# Minibinder substitutions against a bacterial plasmid pRiA4b Orf3-like domain-containing protein

Target sequence: MKNQIFKFRVSIDKRIYRVLEVKGGMSLYKFAETITKAYDFYFDHCFGFFNVTQGNIFDSEEVYELFTDLEDCESTPGAKGVKKEYVSAVFHPGKKMTFYFDYGDDWHFLTECLEVNEPNSQKKYPQVVEAKGKIEQYPIYDDEDEEDFDDDAFEEAINQR

Starting binder: MSELEKYHDQMQELARQYQEAKKNNSKASRLLRYKIHKQMKKLMKEVIKKFGKTKDPIYLSIKRIYLMIN

This is the structural model for those sequences.
């Protein structure tokens, strides 16, 4: 399962989605990073995967949160971490979860496992195999704002010494 | 008040402003939240630069506020 290729549709709605192929051995942490890259989002916020996909995701009983992996941070009760859990342990064809990114701005991505296949030696993984629609993580800004945007602060804050 | 406590107060105020701005989804509110987000990042970077990553409860509180909004 870890060497198999998991195909996902990751969508904000029916018009805005990405189709991804990833290895089953990818951690949920790396999977989250892969999703944000597919949307051209900075990987600059905490996140989790929640089993409730309609209604209030915080009613979920199956939860994987970055906060669980961080020292001195509280997480959803019963949540597992994201750094030691991996795609093939969590997902199978037909399974849906909400990828929740940014507890401030509340981004919700419906994450559906479509199929599991053998790797193709001619392909590199992970990859985006389909992309539809555009959405901006942050409002339109001058090019100078991008030079001031510092992703290092998030990485430094979540890394233990 | 210690310098670290002053940073804590600043981060708390930025978080309060962020939550206030979040009460609506206007273009102006989204722009304001983005500006506050950048200020919080700059403040977090400055705290880490001046004090390092420590086990001081005040530092940990600053970190938690930052991570819960950013």
């Amino acid at each position: 399962m870890k060497n198999q290729i998991f195909k996902f549709r990751v969508s904000i709605d029916k018009r805005i989605y990405r189709v991804l192929e990833v290895k089953g051995g990818m951690s949920l942490y790396k999977f989250a990073e892969t999703i944000t890259k597919a949307y051209d989002f900075y990987f600059d916020h905490c996140f989790g995967f929640f089993n409730v996909t309609q209604g209030n995701i915080f009613d979920s009983e199956e939860v994987y949160e970055l906060f669980t992996d961080l020292e001195d941070c509280e997480s959803t009760p019963g949540a597992k971490g994201v750094k030691k859990e991996y795609v093939s342990a969590v997902f199978h064809p037909g399974k849906k979860m909400t990828f929740y990114f940014d507890y401030g701005d509340d981004w919700h991505f419906l994450t559906e496992c479509l199929e599991v296949n053998e790797p193709n030696s001619q392909k590199k993984y992970p990859q985006v195999v389909e992309a539809k629609g555009k959405i901006e993580q942050y409002p339109i800004y001058d090019d100078e704002d991008e030079e001031d945007f510092d992703d290092d602060a998030f990485e430094e804050a979540i890394n233990q010494r | 008040m210690s310098e670290l406590e002053k940073y804590h107060d600043q981060m708390q105020e930025l978080a309060r402003q962020y939550q206030e701005a979040k009460k609506n989804n206007s273009k102006a509110s989204r722009l304001l939240r983005y500006k506050i987000h950048k200020q919080m990042k700059k403040l977090m970077k400055e705290v880490i630069k001046k004090f390092g990553k420590t086990k001081d409860p005040i530092y940990l509180s600053i970190k938690r506020i930052y991570l819960m909004i950013n």

All structures and effects described here were computed, not measured.

## K22F and L67Q

Binder K22, in helix 1, hydrogen-bonded to the backbone of target Y103 and G104 and formed a salt bridge with D106. Binder L67, in helix 3, lay against target C46, F154 and I158. Replacing both made predicted binding far weaker, and no reliable pose emerged. Either the lost charge or the lost hydrophobic contact could have been responsible.

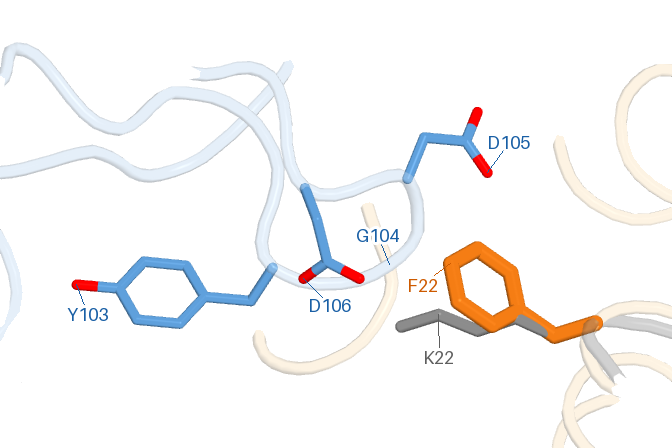
K22F overlaid on the earlier pose near target Y103, G104 and D106, with the old side chain gray, the new orange and target residues blue. The close-ups each come from a single predicted structure, whose polar contacts are dashed; the discussion ignores those that don't recur across predictions.

## K63M and R64N

In binder helix 3, K63 touched target A157 and R64 touched C73. The double substitution was predicted to impair binding severely, leaving the binder's placement uncertain. Removing two positive charges may have been costly against this acidic target.

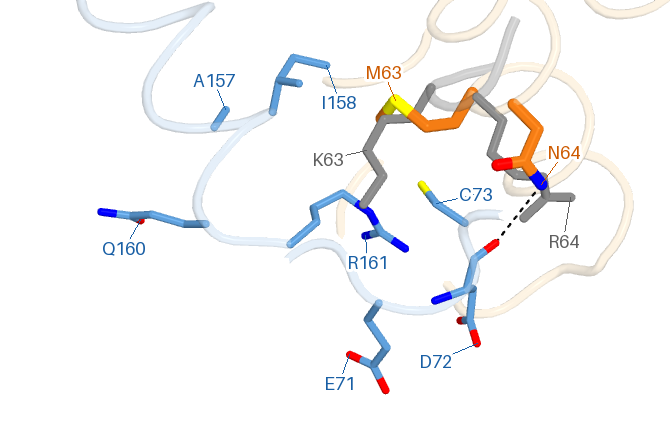
K63M and R64N near target D72, C73 and A157.

## L67Q

This mutant changed only binder L67, the leucine against target C46, F154 and I158. Predicted binding fell sharply. The binder shifted, and Q67 met target F67 instead, suggesting that a polar amide suited the original hydrophobic patch poorly. This substitution could account for the first mutant's loss by itself, leaving K22F unjudged.

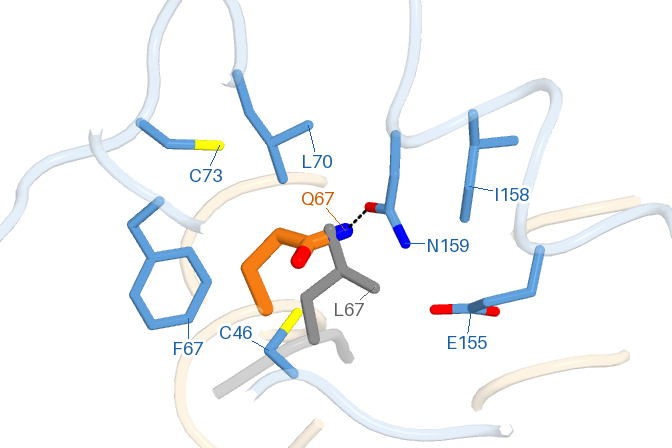
L67Q with target C46, F67 and I158.

## Y34L and L67Y

Binder Y34, in helix 2, rested on target Y138 and P139. It became leucine while binder L67, at the hydrophobic patch, became tyrosine. Predicted binding was much weaker, with no dependable pose. Leucine may have covered too little surface, or tyrosine may have crowded the patch; the effects could not be separated.

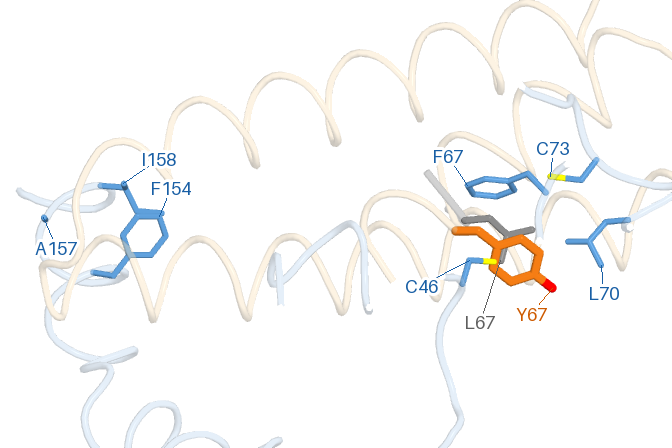
L67Y among target C46, F67, F154 and I158.

## Y18F

In helix 1, binder Y18 contacted target G104 and hydrogen-bonded to D105. Removing its hydroxyl was predicted to improve binding, and Y18F entered the baseline. F18 kept the G104 contact without the hydrogen bond. Perhaps that bond had not repaid the cost of taking the hydroxyl out of water.

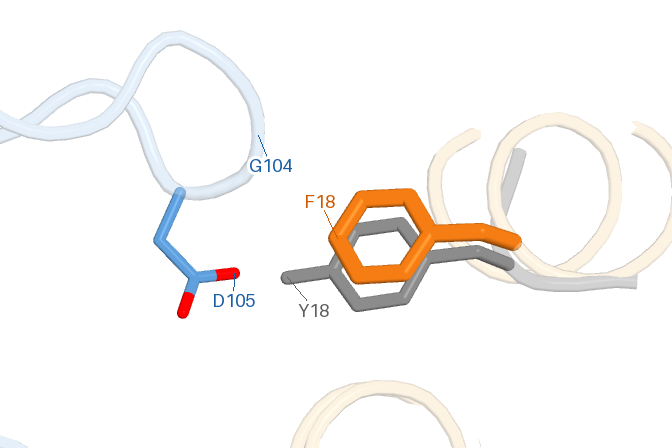
Y18F beside target G104 and D105.

## R64N

In the new baseline, binder R64 hydrogen-bonded to the backbone of target D72. Asparagine left predicted binding about the same and was not kept. N64 made the same bond, so the charge seemed dispensable. This pointed to K63M, or the combination, for the earlier double mutant's loss, although the baseline had since changed.

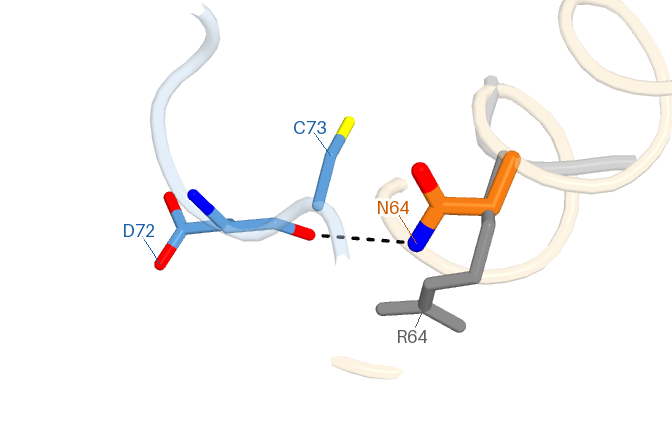
R64N near target D72 and C73.

## K41R

Binder K41, in helix 2, only grazed target F149, D150, D151 and A153 in this baseline. With arginine, predicted binding hardly moved, and the baseline stood. R41 formed a salt bridge with target D44 and touched F149, but losses elsewhere, including binder K55's salt bridge to target E71, may have offset this.

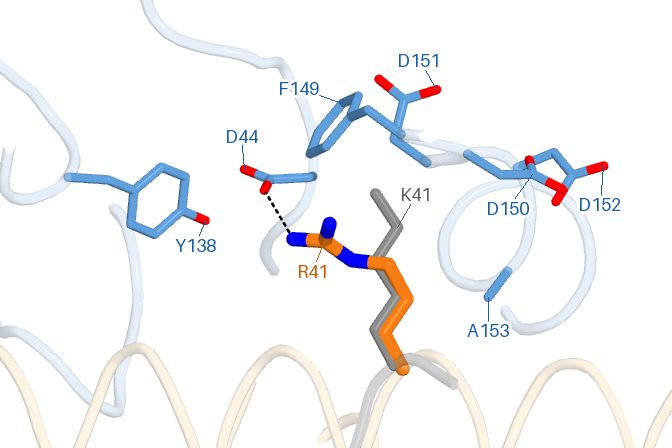
K41R with target D44, F149 and A153.

## L31I

Binder L31, in helix 2, sat against target P139 and Y141. Isoleucine gave stronger predicted binding and was carried forward. It kept both partners, while binder Y34 and K38 gained contacts with target Y141. Its different branching may have let the helix settle better against this loop.

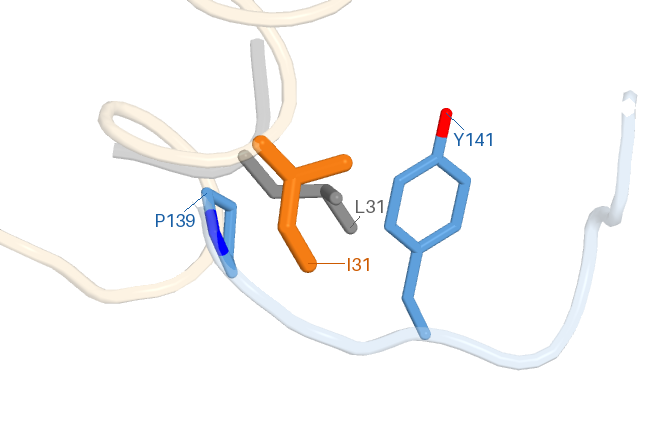
L31I against target P139 and Y141.

## I48Y

Further along helix 2, binder I48 touched target E156. Tyrosine here was predicted to impair binding greatly and was dropped. Y48 reached target F154, A157 and I158, but binder Y34 lost target F149 and binder K45 lost target A153. The bulky ring probably disturbed the surrounding fit.

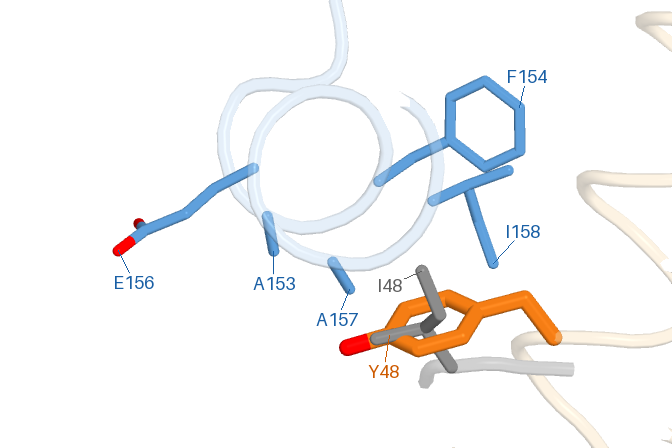
I48Y beside target F154, E156, A157 and I158.

## Y34K and N70I

Binder Y34 now contacted target Y138, P139, Y141 and F149, while the binder's terminal N70 touched target H45 and made a backbone hydrogen bond with C46. Substituting both weakened predicted binding greatly. The pose moved: K34 paired with target E144, I70 hydrogen-bonded to H45 through its backbone, and binder I31 lost its partners. Loss of the aromatic packing was a plausible cause, though N70I may have contributed.

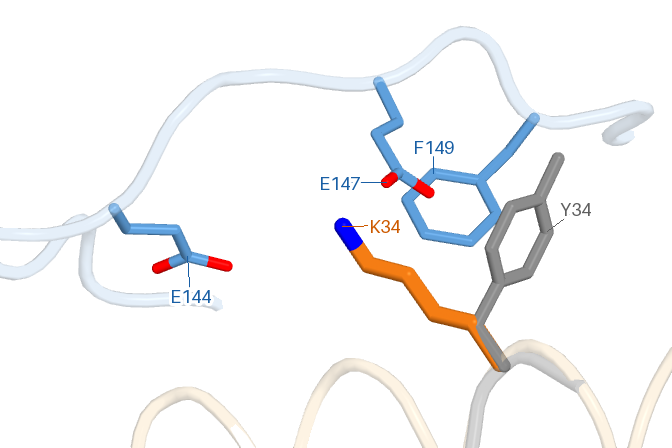
Y34K near target E144, E147 and F149, with the old binder overlaid on the new pose.

## K41R again

With I31 in place, binder K41 already formed a salt bridge with target D44 and touched F149 and A153. Arginine made no appreciable difference to predicted binding, so lysine stayed. R41 kept the salt bridge and exchanged the packing for a hydrogen bond to target Y138, apparently an even trade.

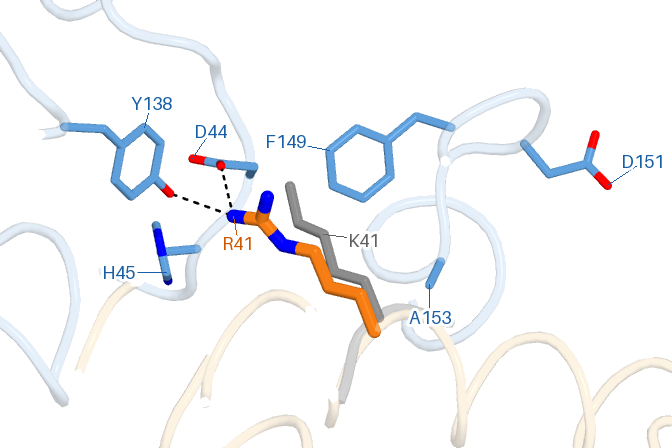
K41R among target D44, Y138, F149 and A153.

## H37K and K41R

Binder H37, in helix 2, lay against target Y138 and hydrogen-bonded to it; binder K41 paired with target D44. Changing both was predicted to improve binding, and both joined the baseline. K37 touched target H45 and formed salt bridges with D102 and D105. R41 held D44, F149 and A153 and hydrogen-bonded to Y138. Since K41R alone had been neutral, the gain likely came from lysine reaching the aspartates, possibly helped by arginine taking over Y138.

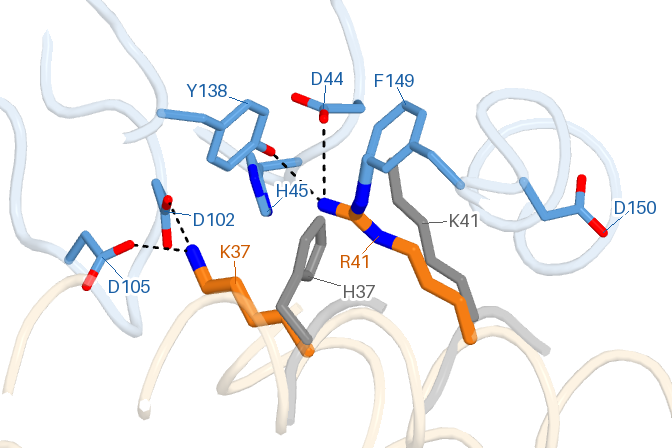
H37K and K41R with target D44, H45, D102, D105 and Y138.

## N70D

The backbone of binder N70 hydrogen-bonded to target H45. Predicted binding was weaker with aspartate, which was not retained. D70 added contacts with target H45 and C46, but the pose shifted and binder Y34 and K38 both lost target F149. Extra negative charge may have been unwelcome on this acidic surface.

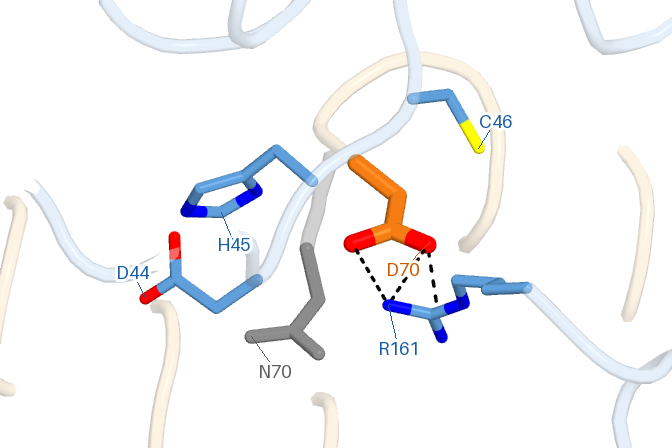
N70D near target D44, H45 and C46.

## K27L

Binder K27, in helix 2, made only glancing contact with target I140. Leucine had little effect on predicted binding, and the baseline was unchanged. L27 merely brushed target P139, suggesting that this position was too peripheral to matter much.

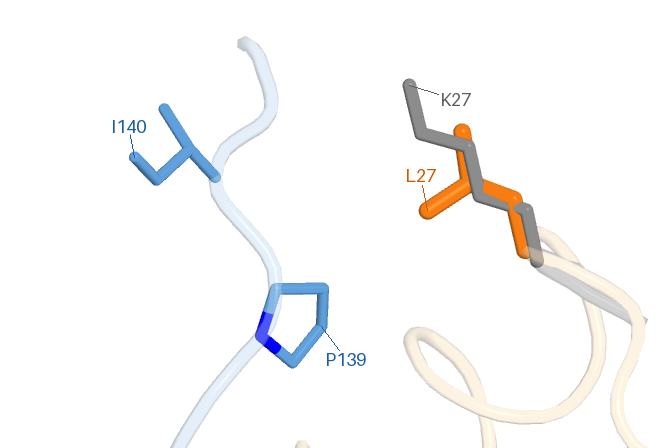
K27L near target P139 and I140.

## K22I and K53R

Binder K22 hydrogen-bonded to the backbone of target G104 and paired with D106. Binder K53, in the loop after helix 2, touched target E156 and N159 and hydrogen-bonded to their backbones. Together the substitutions were predicted to impair binding badly and were discarded. I22 had no lasting target contact, whereas R53 kept most of lysine's, making the lost interactions at position 22 the likelier cause.

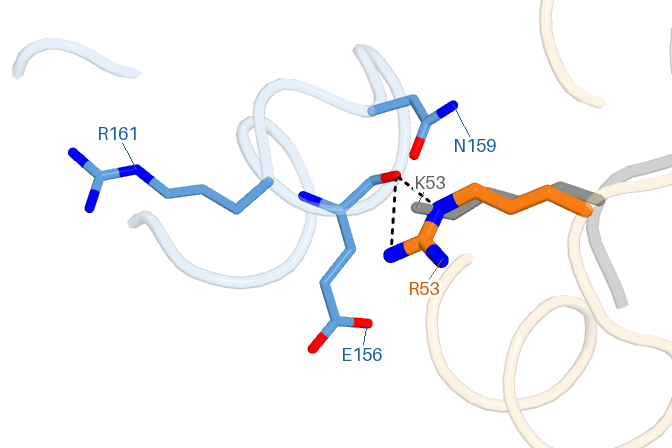
K53R with target E156, N159 and R161.

## M68I

Binder M68, in helix 3, leaned on target F67. Predicted binding was essentially unchanged with isoleucine, and methionine was retained. I68 lost that contact but made a backbone hydrogen bond with target G104, so the methionine's packing did not appear essential.

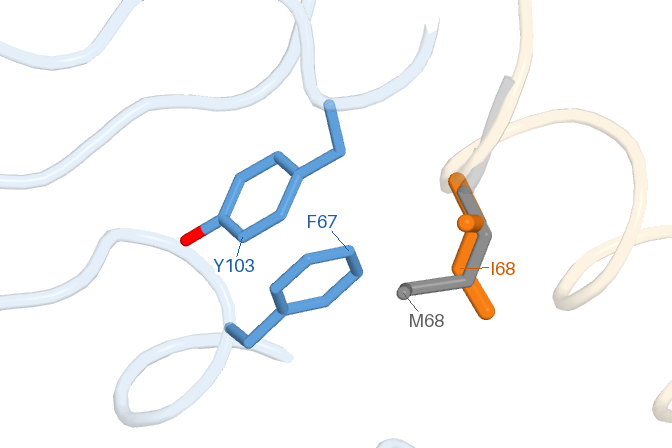
M68I near target F67 and Y103.

## K53R

Binder K53, which contacted target E156 and N159, was changed alone. Predicted binding stayed comparable, and the substitution was not adopted. R53 preserved both hydrogen bonds to the target backbone. This tolerance implicated K22I in the earlier pair's large loss.

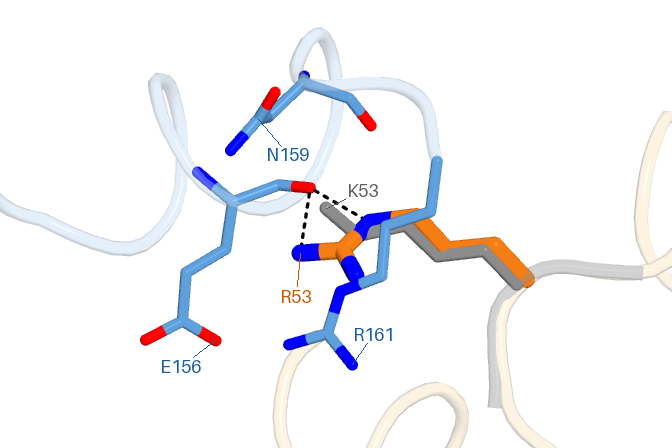
K53R alongside target E156 and N159.

## Final design and target preferences

The best design carried Y18F, L31I, H37K and K41R. Its modelled interface was confident, and its predicted binding was far stronger than the starting binder's.

Final binder: MSELEKYHDQMQELARQFQEAKKNNSKASRILRYKIKKQMRKLMKEVIKKFGKTKDPIYLSIKRIYLMIN

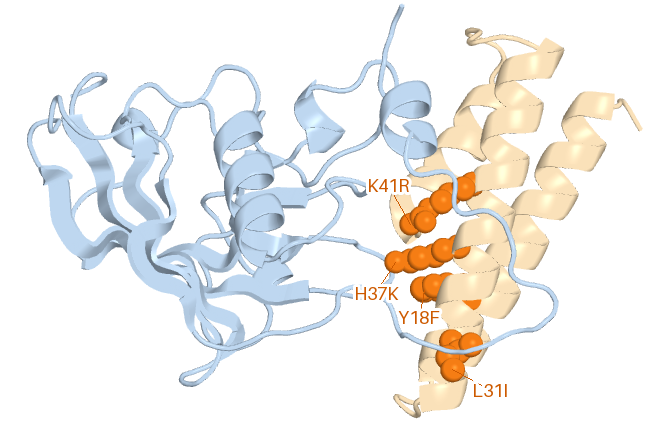
The final complex, with the target pale blue, the binder pale orange and side chains that differ from the start as orange spheres.

The predictions favored positive side chains that reached the target's aspartates: binder K22 at target D106, K37 at D102 and D105 (tested only with R41), and lysine or arginine at binder position 41 for target D44. Either basic residue served at binder position 53, while 27, 64 and 68 tolerated the single substitutions tried.

They also favored well-fitted nonpolar contacts: binder F18 over target G104, I31 against P139 and Y141, and L67 against C46, F67, F154 and I158. Binder Y34, spanning target Y138, P139, Y141 and F149, appeared worth keeping aromatic, though it was never changed alone.

The predictions argued against glutamine at binder position 67, a bulky ring at 48, aspartate at 70 and, by inference, a hydrophobic replacement for K22. New contacts at a substituted position did not ensure stronger predicted binding when neighboring residues lost theirs.